The target was a stress-response A/B barrel domain-containing protein from Spirosomataceae.

Target sequence: MAFACSPKEESQEVETEATSEANPITEPAEINPFIHHVYFYLNNPESKEDRDKLVEGLNKLAEVETIQAHYIGFPASTDREVIVKDYQVSWMCFFKNLEEEEMYQKDPIHLKFIEDYGHLWSTVKVYDSIGE

Starting nanobody (VHH), numbered sequentially along the chain: QVQLVESGGGLVQAGGSLRLSCAASRSMADILYLGWYRQAPGKQRELVADIRKSGKTGYADSVKGRFTIARDNAKNTAYLQMNSLKPEDTAVYYCNAIHADYPDEKLWGQGTQVTVSS

Folding the sequences together gives this model.
Amino acid sequence: MAFACSPKEESQEVETEATSEANPITEPAEINPFIHHVYFYLNNPESKEDRDKLVEGLNKLAEVETIQAHYIGFPASTDREVIVKDYQVSWMCFFKNLEEEEMYQKDPIHLKFIEDYGHLWSTVKVYDSIGE
Amino acid sequence: QVQLVESGGGLVQAGGSLRLSCAASRSMADILYLGWYRQAPGKQRELVADIRKSGKTGYADSVKGRFTIARDNAKNTAYLQMNSLKPEDTAVYYCNAIHADYPDEKLWGQGTQVTVSS
Repeated sequence: MAFACSPKEESQEVETEATSEANPITEPAEINPFIHHVYFYLNNPESKEDRDKLVEGLNKLAEVETIQAHYIGFPASTDREVIVKDYQVSWMCFFKNLEEEEMYQKDPIHLKFIEDYGHLWSTVKVYDSIGE
Repeated sequence: QVQLVESGGGLVQAGGSLRLSCAASRSMADILYLGWYRQAPGKQRELVADIRKSGKTGYADSVKGRFTIARDNAKNTAYLQMNSLKPEDTAVYYCNAIHADYPDEKLWGQGTQVTVSS
């Protein structure tokens, strides 16, 4: 893994060895990122096994070079009426811009993720946003 | 955009067979994942069978040995062959797919009714 933080171009002096790859905070403060946020709705919402398989797949998906940072989450234990809690897994990605998110969409790692894990979910809700 | 259209449903007696078709408006060879789901009245939609681009298949335990999923890339169509049908198989059957050109979209057909009478 030579380059986990490609858009900052800070190259190979950065080390990451955690199985979950949250990029260092030092990169996002100076960029107006493109945020790609996906909420997965599983075919079997109560299955911990299926949720864990999706997370396994997302950890592999996190290797896509254009991802600046990523976070895998689950519904928090909050209960205000406006809180959406009916999804099972949250996948949040930061990209340099739209072009790099489009590269992610067509990346062979992403296509393989879909092939291997696409049976796990019934639908997704996707929120793409940009900074200024 | 990919459209999916199911066909081949109908009324059949227990022990009979039906073949469902799922026609895609875009290349079947570029479909990464295709699944058949069913929903009986008052029940949740359940995955019945699926097929990956690699050709790897999966089946729900309730249909193993009776149902076979296949795809025909030349006809842009996937099939669910349903043999030894039981009244419990009565449901609306939906096909669902993820196409490589739109990998964050899971597309659903409108469904086809299968009714198995005793």

All structures and binding effects here were computed, not measured, and may be mistaken.

## Step 1: I98M and K106Y

Two substitutions in the nanobody's CDR3, I98M and K106Y, were predicted to diminish binding greatly. I98 had rested against target I114 and W121, while K106 had lain along target W121 and S122 and hydrogen-bonded to the backbone of G118 and W121. The variant could not be placed reliably on the target. Tyrosine may have been unable to replace lysine's backbone bonds, but neither substitution was tested alone.

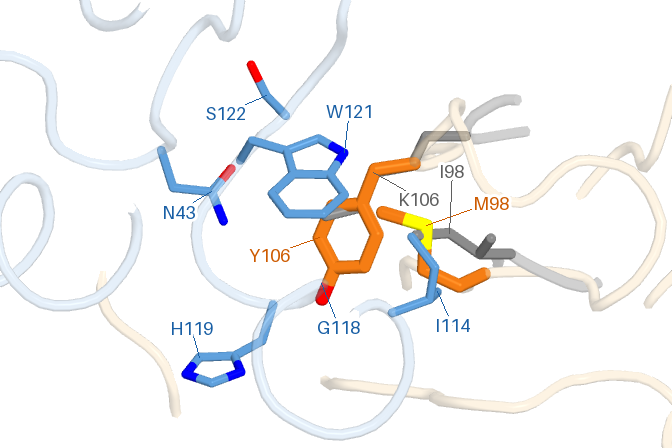
I98M and K106Y near target I114, G118, W121 and S122, with old side chains in gray, new ones in orange and target residues in blue. The close-ups each come from a single predicted structure, whose polar contacts are dashed; a bond that most other predictions lack is treated as absent in the text.

## Step 2: D104R

D104R, also in CDR3, ranked far worse than the starting design. The aspartate had hydrogen-bonded to target Q105 while sitting near the like charge of target E101. Reversing the charge might seem helpful, yet no dependable binding arrangement emerged. Perhaps the much longer arginine did not fit.

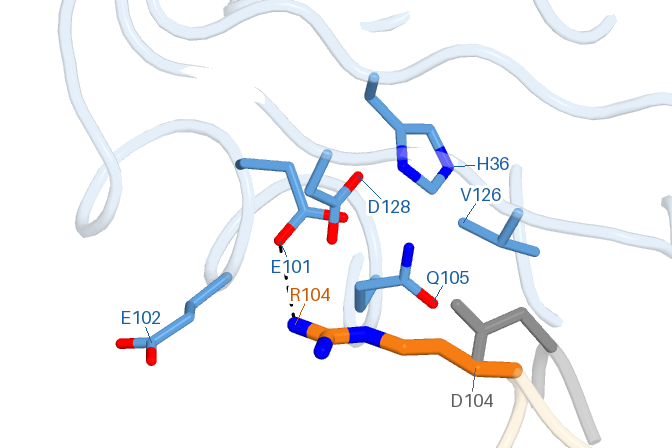
D104R beside target H36, E101, Q105 and V126.

## Step 3: Y33S and D50S

Y33S in CDR1 and D50S in CDR2 were together predicted to improve binding. Y33 had leaned on target G118 and H119, whereas S33 only brushed these and I114. Binder position 50 scarcely reached target H119 with either side chain.

Elsewhere, framework Y37 gained a hydrogen bond to the backbone of target W121, framework L47 met target N43, and binder R52 met target D116. Hydrogen bonds from binder R52 to target H119 and from the binder S54 side chain to target E115 were lost. The smaller residues may have let the framework settle closer, though the credit could not be divided. This became the best design so far, and both serines were carried forward.

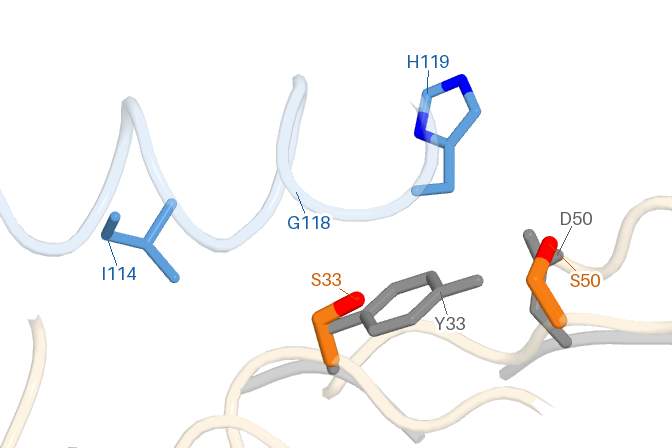
Y33S and D50S with target I114, G118 and H119.

## Step 4: I98N and D104L

With I98N and D104L in CDR3, computed binding went down. N98 still touched target I114 but no longer W121. L104 exchanged aspartate's contacts with target Q105 for the hydrophobic target residues V38, F40, I114 and W121, plus a backbone hydrogen bond to W121. Binder P103 shifted from target Q105 to I114, and binder K106 lost its bond to the target W121 backbone. The new hydrophobic contacts apparently did not repay the loop's losses.

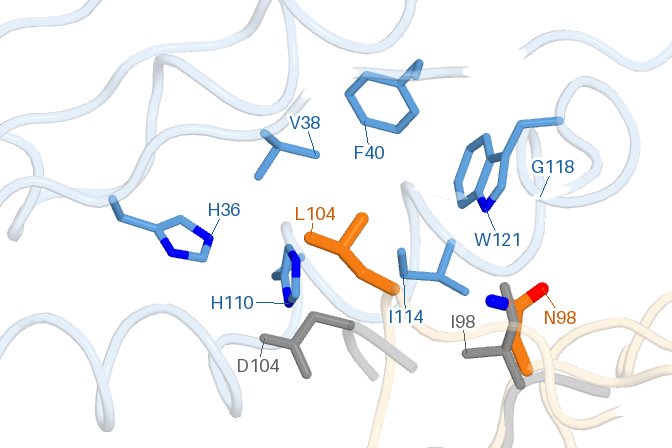
I98N and D104L among target V38, F40, I114 and W121.

## Step 5: L32F

The CDR1 variant L32F was expected to be a much weaker binder than the best design so far. Leucine had nestled against L111, I114 and E115 on a target helix. With phenylalanine, the modelled complex was too uncertain to interpret. A rigid aromatic ring may have matched that surface poorly.

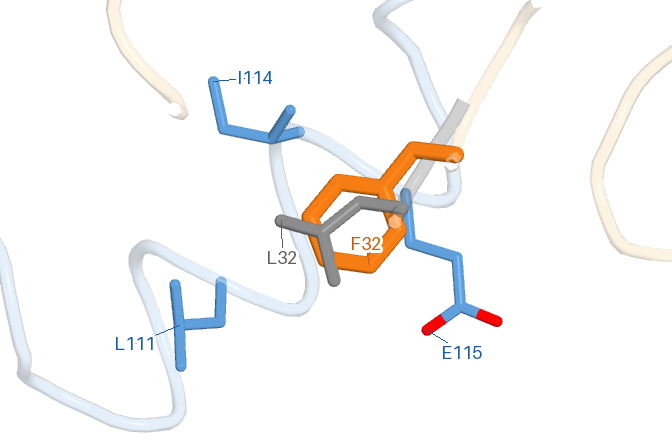
L32F facing target L111, I114 and E115.

## Step 6: L32I

L32I, at the same position, was predicted to impair binding severely. Isoleucine stayed against target L111 and I114 but lost E115, a small change for so large an effect. Since the two side chains are isomers, shape probably mattered: isoleucine branches nearer the backbone, which alters both its reach and the loop's preferred conformation.

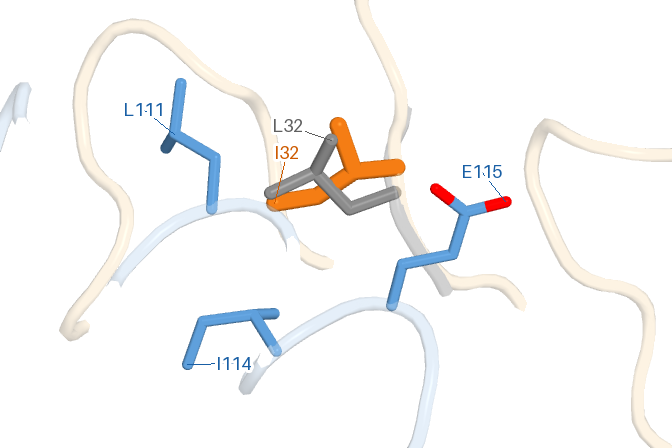
L32I alongside target L111, I114 and E115.

## Step 7: I98L and A100V

The CDR3 pair I98L and A100V left computed binding about unchanged and was not kept. L98 retained target I114 and W121 and added G118, while V100 rested on target L111, which alanine had only grazed. These conservative hydrophobic substitutions seemed tolerated together, but extra contact did not bring a better rank.

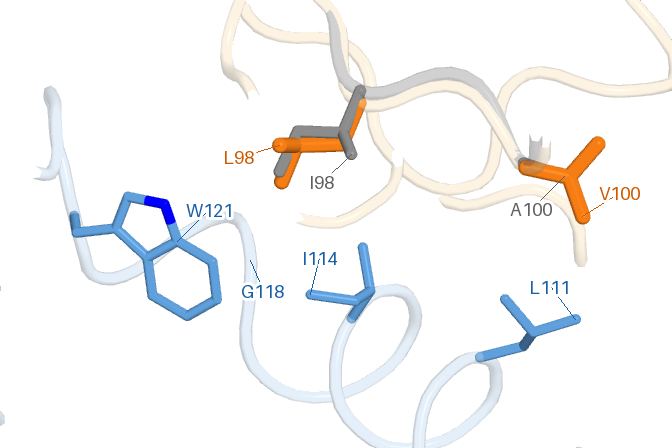
I98L and A100V with target L111, I114, G118 and W121.

## Step 8: S54K

S54K in CDR2 ranked worse than the best design so far. S54 had made a backbone hydrogen bond to target E115, a residue that K54 hardly touched despite its opposite charge. Binder R52 also lost its contact with target E115 and its salt bridge to target D116. A second long, positive side chain may have unsettled the loop.

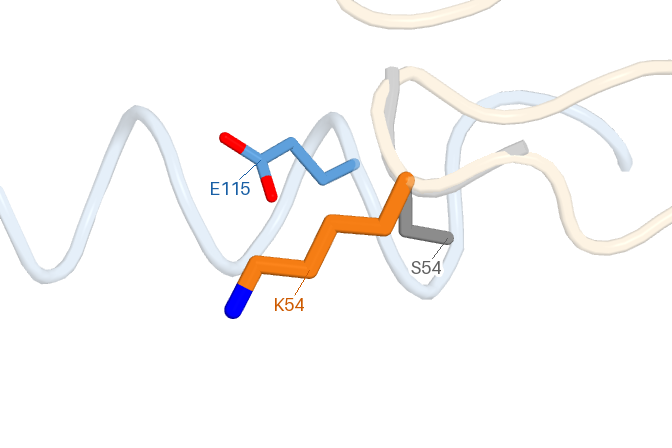
S54K next to target E115.

## Step 9: D101W

Computed binding went down sharply with D101W in the nanobody's CDR3. Neither aspartate nor tryptophan held a lasting contact with the target, so local contacts did not explain the result. In CDR2, however, R52 lost its packing against target E115, and S54 lost its backbone bond to that residue. An indirect effect on loop shape or docking was one possibility.

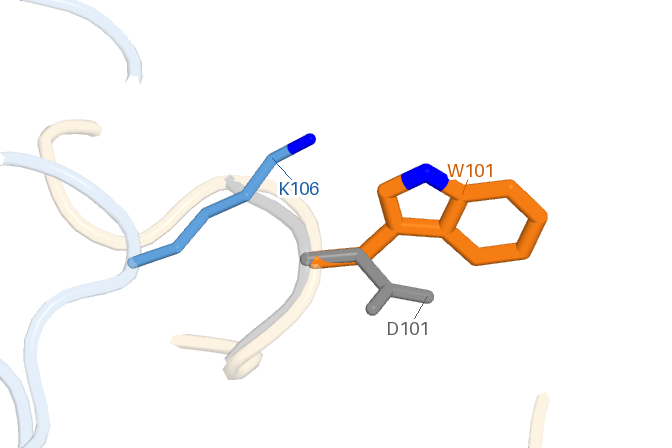
Binder substitution D101W with the target's K106.

## Step 10: R52S and I98W

Combining R52S in CDR2 with I98W in CDR3 was predicted to diminish binding markedly. R52 had lain against target E115 and D116, forming a salt bridge with the latter, while serine only skimmed E115. W98 kept target I114 and W121 and added both packing and a hydrogen bond to the backbone at G118. However, framework Y37 lost its bond to the target W121 backbone, and framework W108 left target S122. The bulky indole may have propped the framework away, although its effect was not isolated.

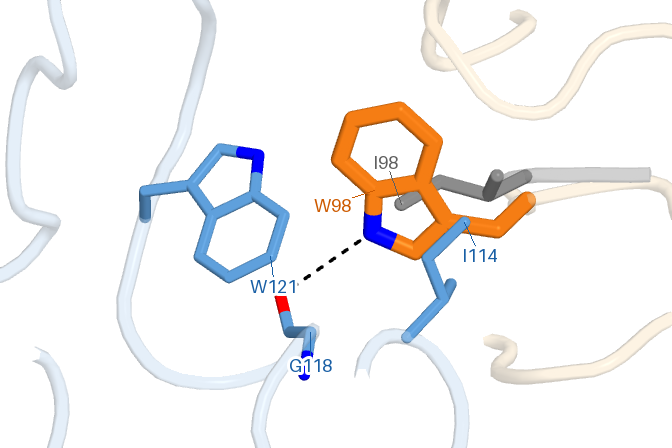
I98W against target I114, G118 and W121.

## Step 11: R52N

On its own, R52N in CDR2 was predicted to boost binding. Asparagine gave up the packing and salt bridge with target D116, but stayed against target E115 and hydrogen-bonded to its backbone. Binder S33 also settled onto target G118. A short amide bonded to the main chain may have been worth more than a flexible ion pair competing with water. R52N joined Y33S and D50S in the best design so far.

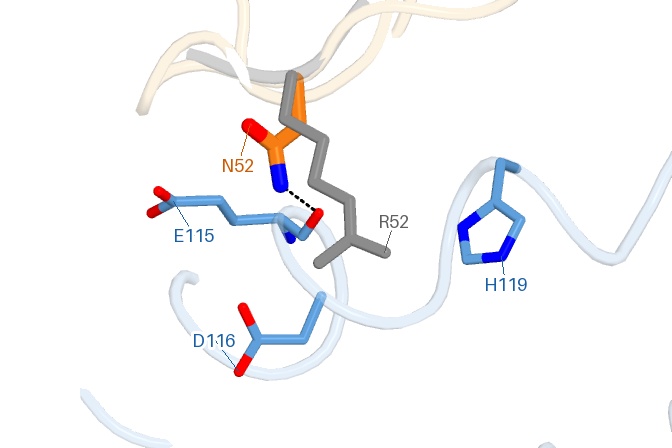
R52N near target E115, D116 and H119.

## Step 12: L32A and N52R

L32A in CDR1, paired with the CDR2 reversion N52R, ranked far worse than the new best design. L32 had covered target L111 and I114, and N52 had bonded to the target E115 backbone. The variant yielded no trustworthy placement. Arginine had already ranked below asparagine, but by less, which suggested that trimming leucine to a methyl group added to the loss.

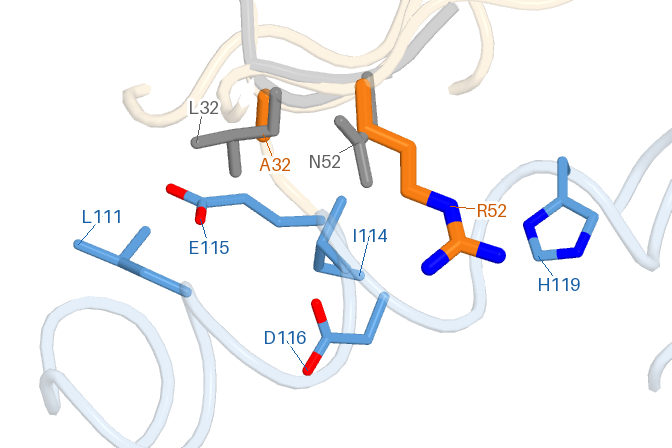
L32A and N52R with target L111, I114, E115 and D116.

## Step 13: S33D

S33D in CDR1 ranked about level with the best design so far. Aspartate preserved serine's contact with target G118 and added a hydrogen bond to the backbone of target H119. The cost of stripping water from a charged group may have offset that bond. Serine was retained.

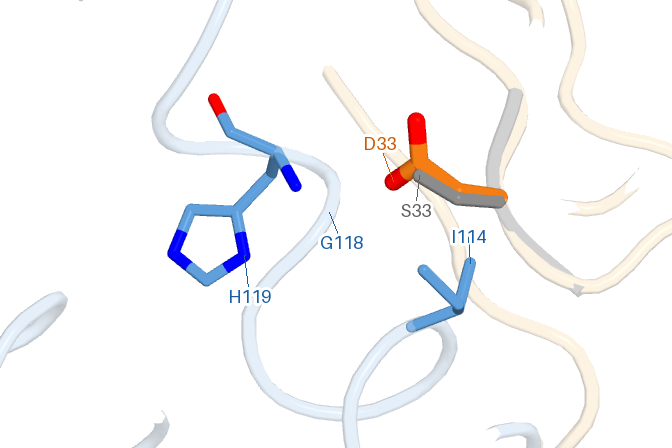
S33D beside target I114, G118 and H119.

## Step 14: N96L and P103Y

The design carrying N96L and P103Y in CDR3 was expected to be a far weaker binder. N96 had made only glancing contact with target S122, but P103 had fitted against target Q105, H110 and L111. How the variant would sit on the target remained unresolved. Losing proline's compact ring and backbone restraint was a plausible cause, though N96L could also have contributed.

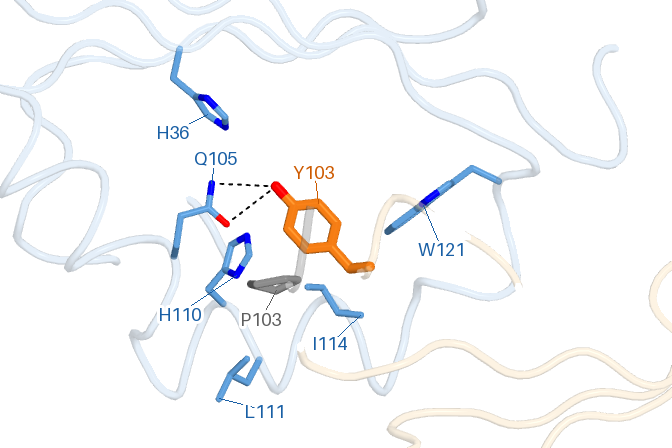
P103Y amid target Q105, H110 and L111.

## Step 15: L32N and S50T

L32N in CDR1 and S50T in CDR2 were predicted to impair binding greatly. N32 replaced leucine's packing against target L111 with a hydrogen bond to its backbone, and touched target I114 and E115. T50 met target H119 more fully than serine had, and binder A100 gained contact with target L111. A polar amide probably suited the hydrophobic patch poorly, consistent with the other replacements of L32, but the part played by S50T remained unknown.

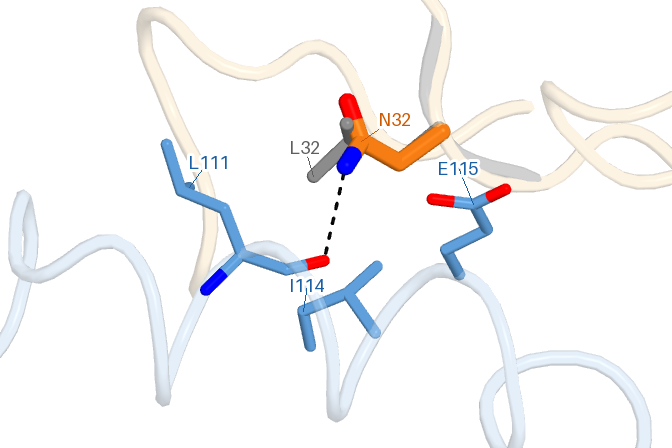
L32N opposite target L111, I114 and E115.

## The final design

The overall best design came from step 11. It carried Y33S, D50S and R52N and ranked far better than the start, with a confidently predicted interface.

Final sequence: QVQLVESGGGLVQAGGSLRLSCAASRSMADILSLGWYRQAPGKQRELVASINKSGKTGYADSVKGRFTIARDNAKNTAYLQMNSLKPEDTAVYYCNAIHADYPDEKLWGQGTQVTVSS

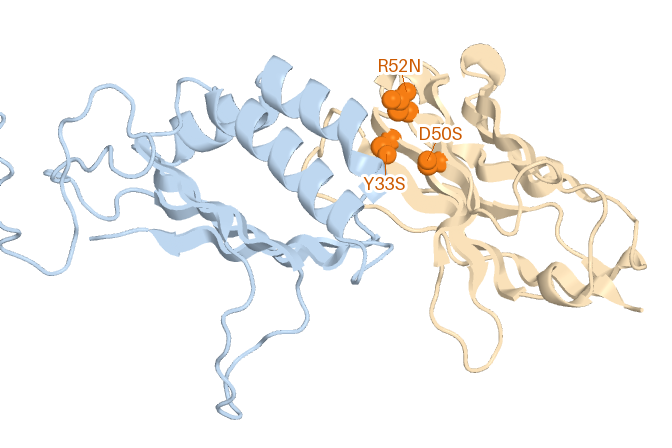
The whole final complex, with the target in pale blue, the binder in pale orange and the side chains changed by Y33S, D50S and R52N as orange spheres.

## What this target wanted from a binder

The predictions favored closely fitting, nonaromatic hydrophobic side chains over target L111, I114 and W121. That meant leucine at binder position 32, isoleucine at 98 (leucine was tolerated alongside A100V) and proline at 103. Every design that replaced L32 ranked far worse, even with isoleucine.

Around this patch, they favored hydrogen bonds to the target backbone: from binder N52 to E115, from binder K106 to G118 and W121, and from framework Y37 to W121. Binder S54 added a backbone bond to target E115, and framework Y37 and L47 lay against target N43. Small polar residues suited binder positions 33 and 50 as a pair, with aspartate about as good as serine at 33.

The predictions argued against new aromatics at binder positions 32 and 101 and, on the weaker evidence of paired substitutions, at 98, 103 and 106. They also disfavored lysine at 54 and arginine at 104, despite nearby target glutamates. Overall, they appeared to favor shape fit and backbone hydrogen bonding over added bulk or simple charge matching.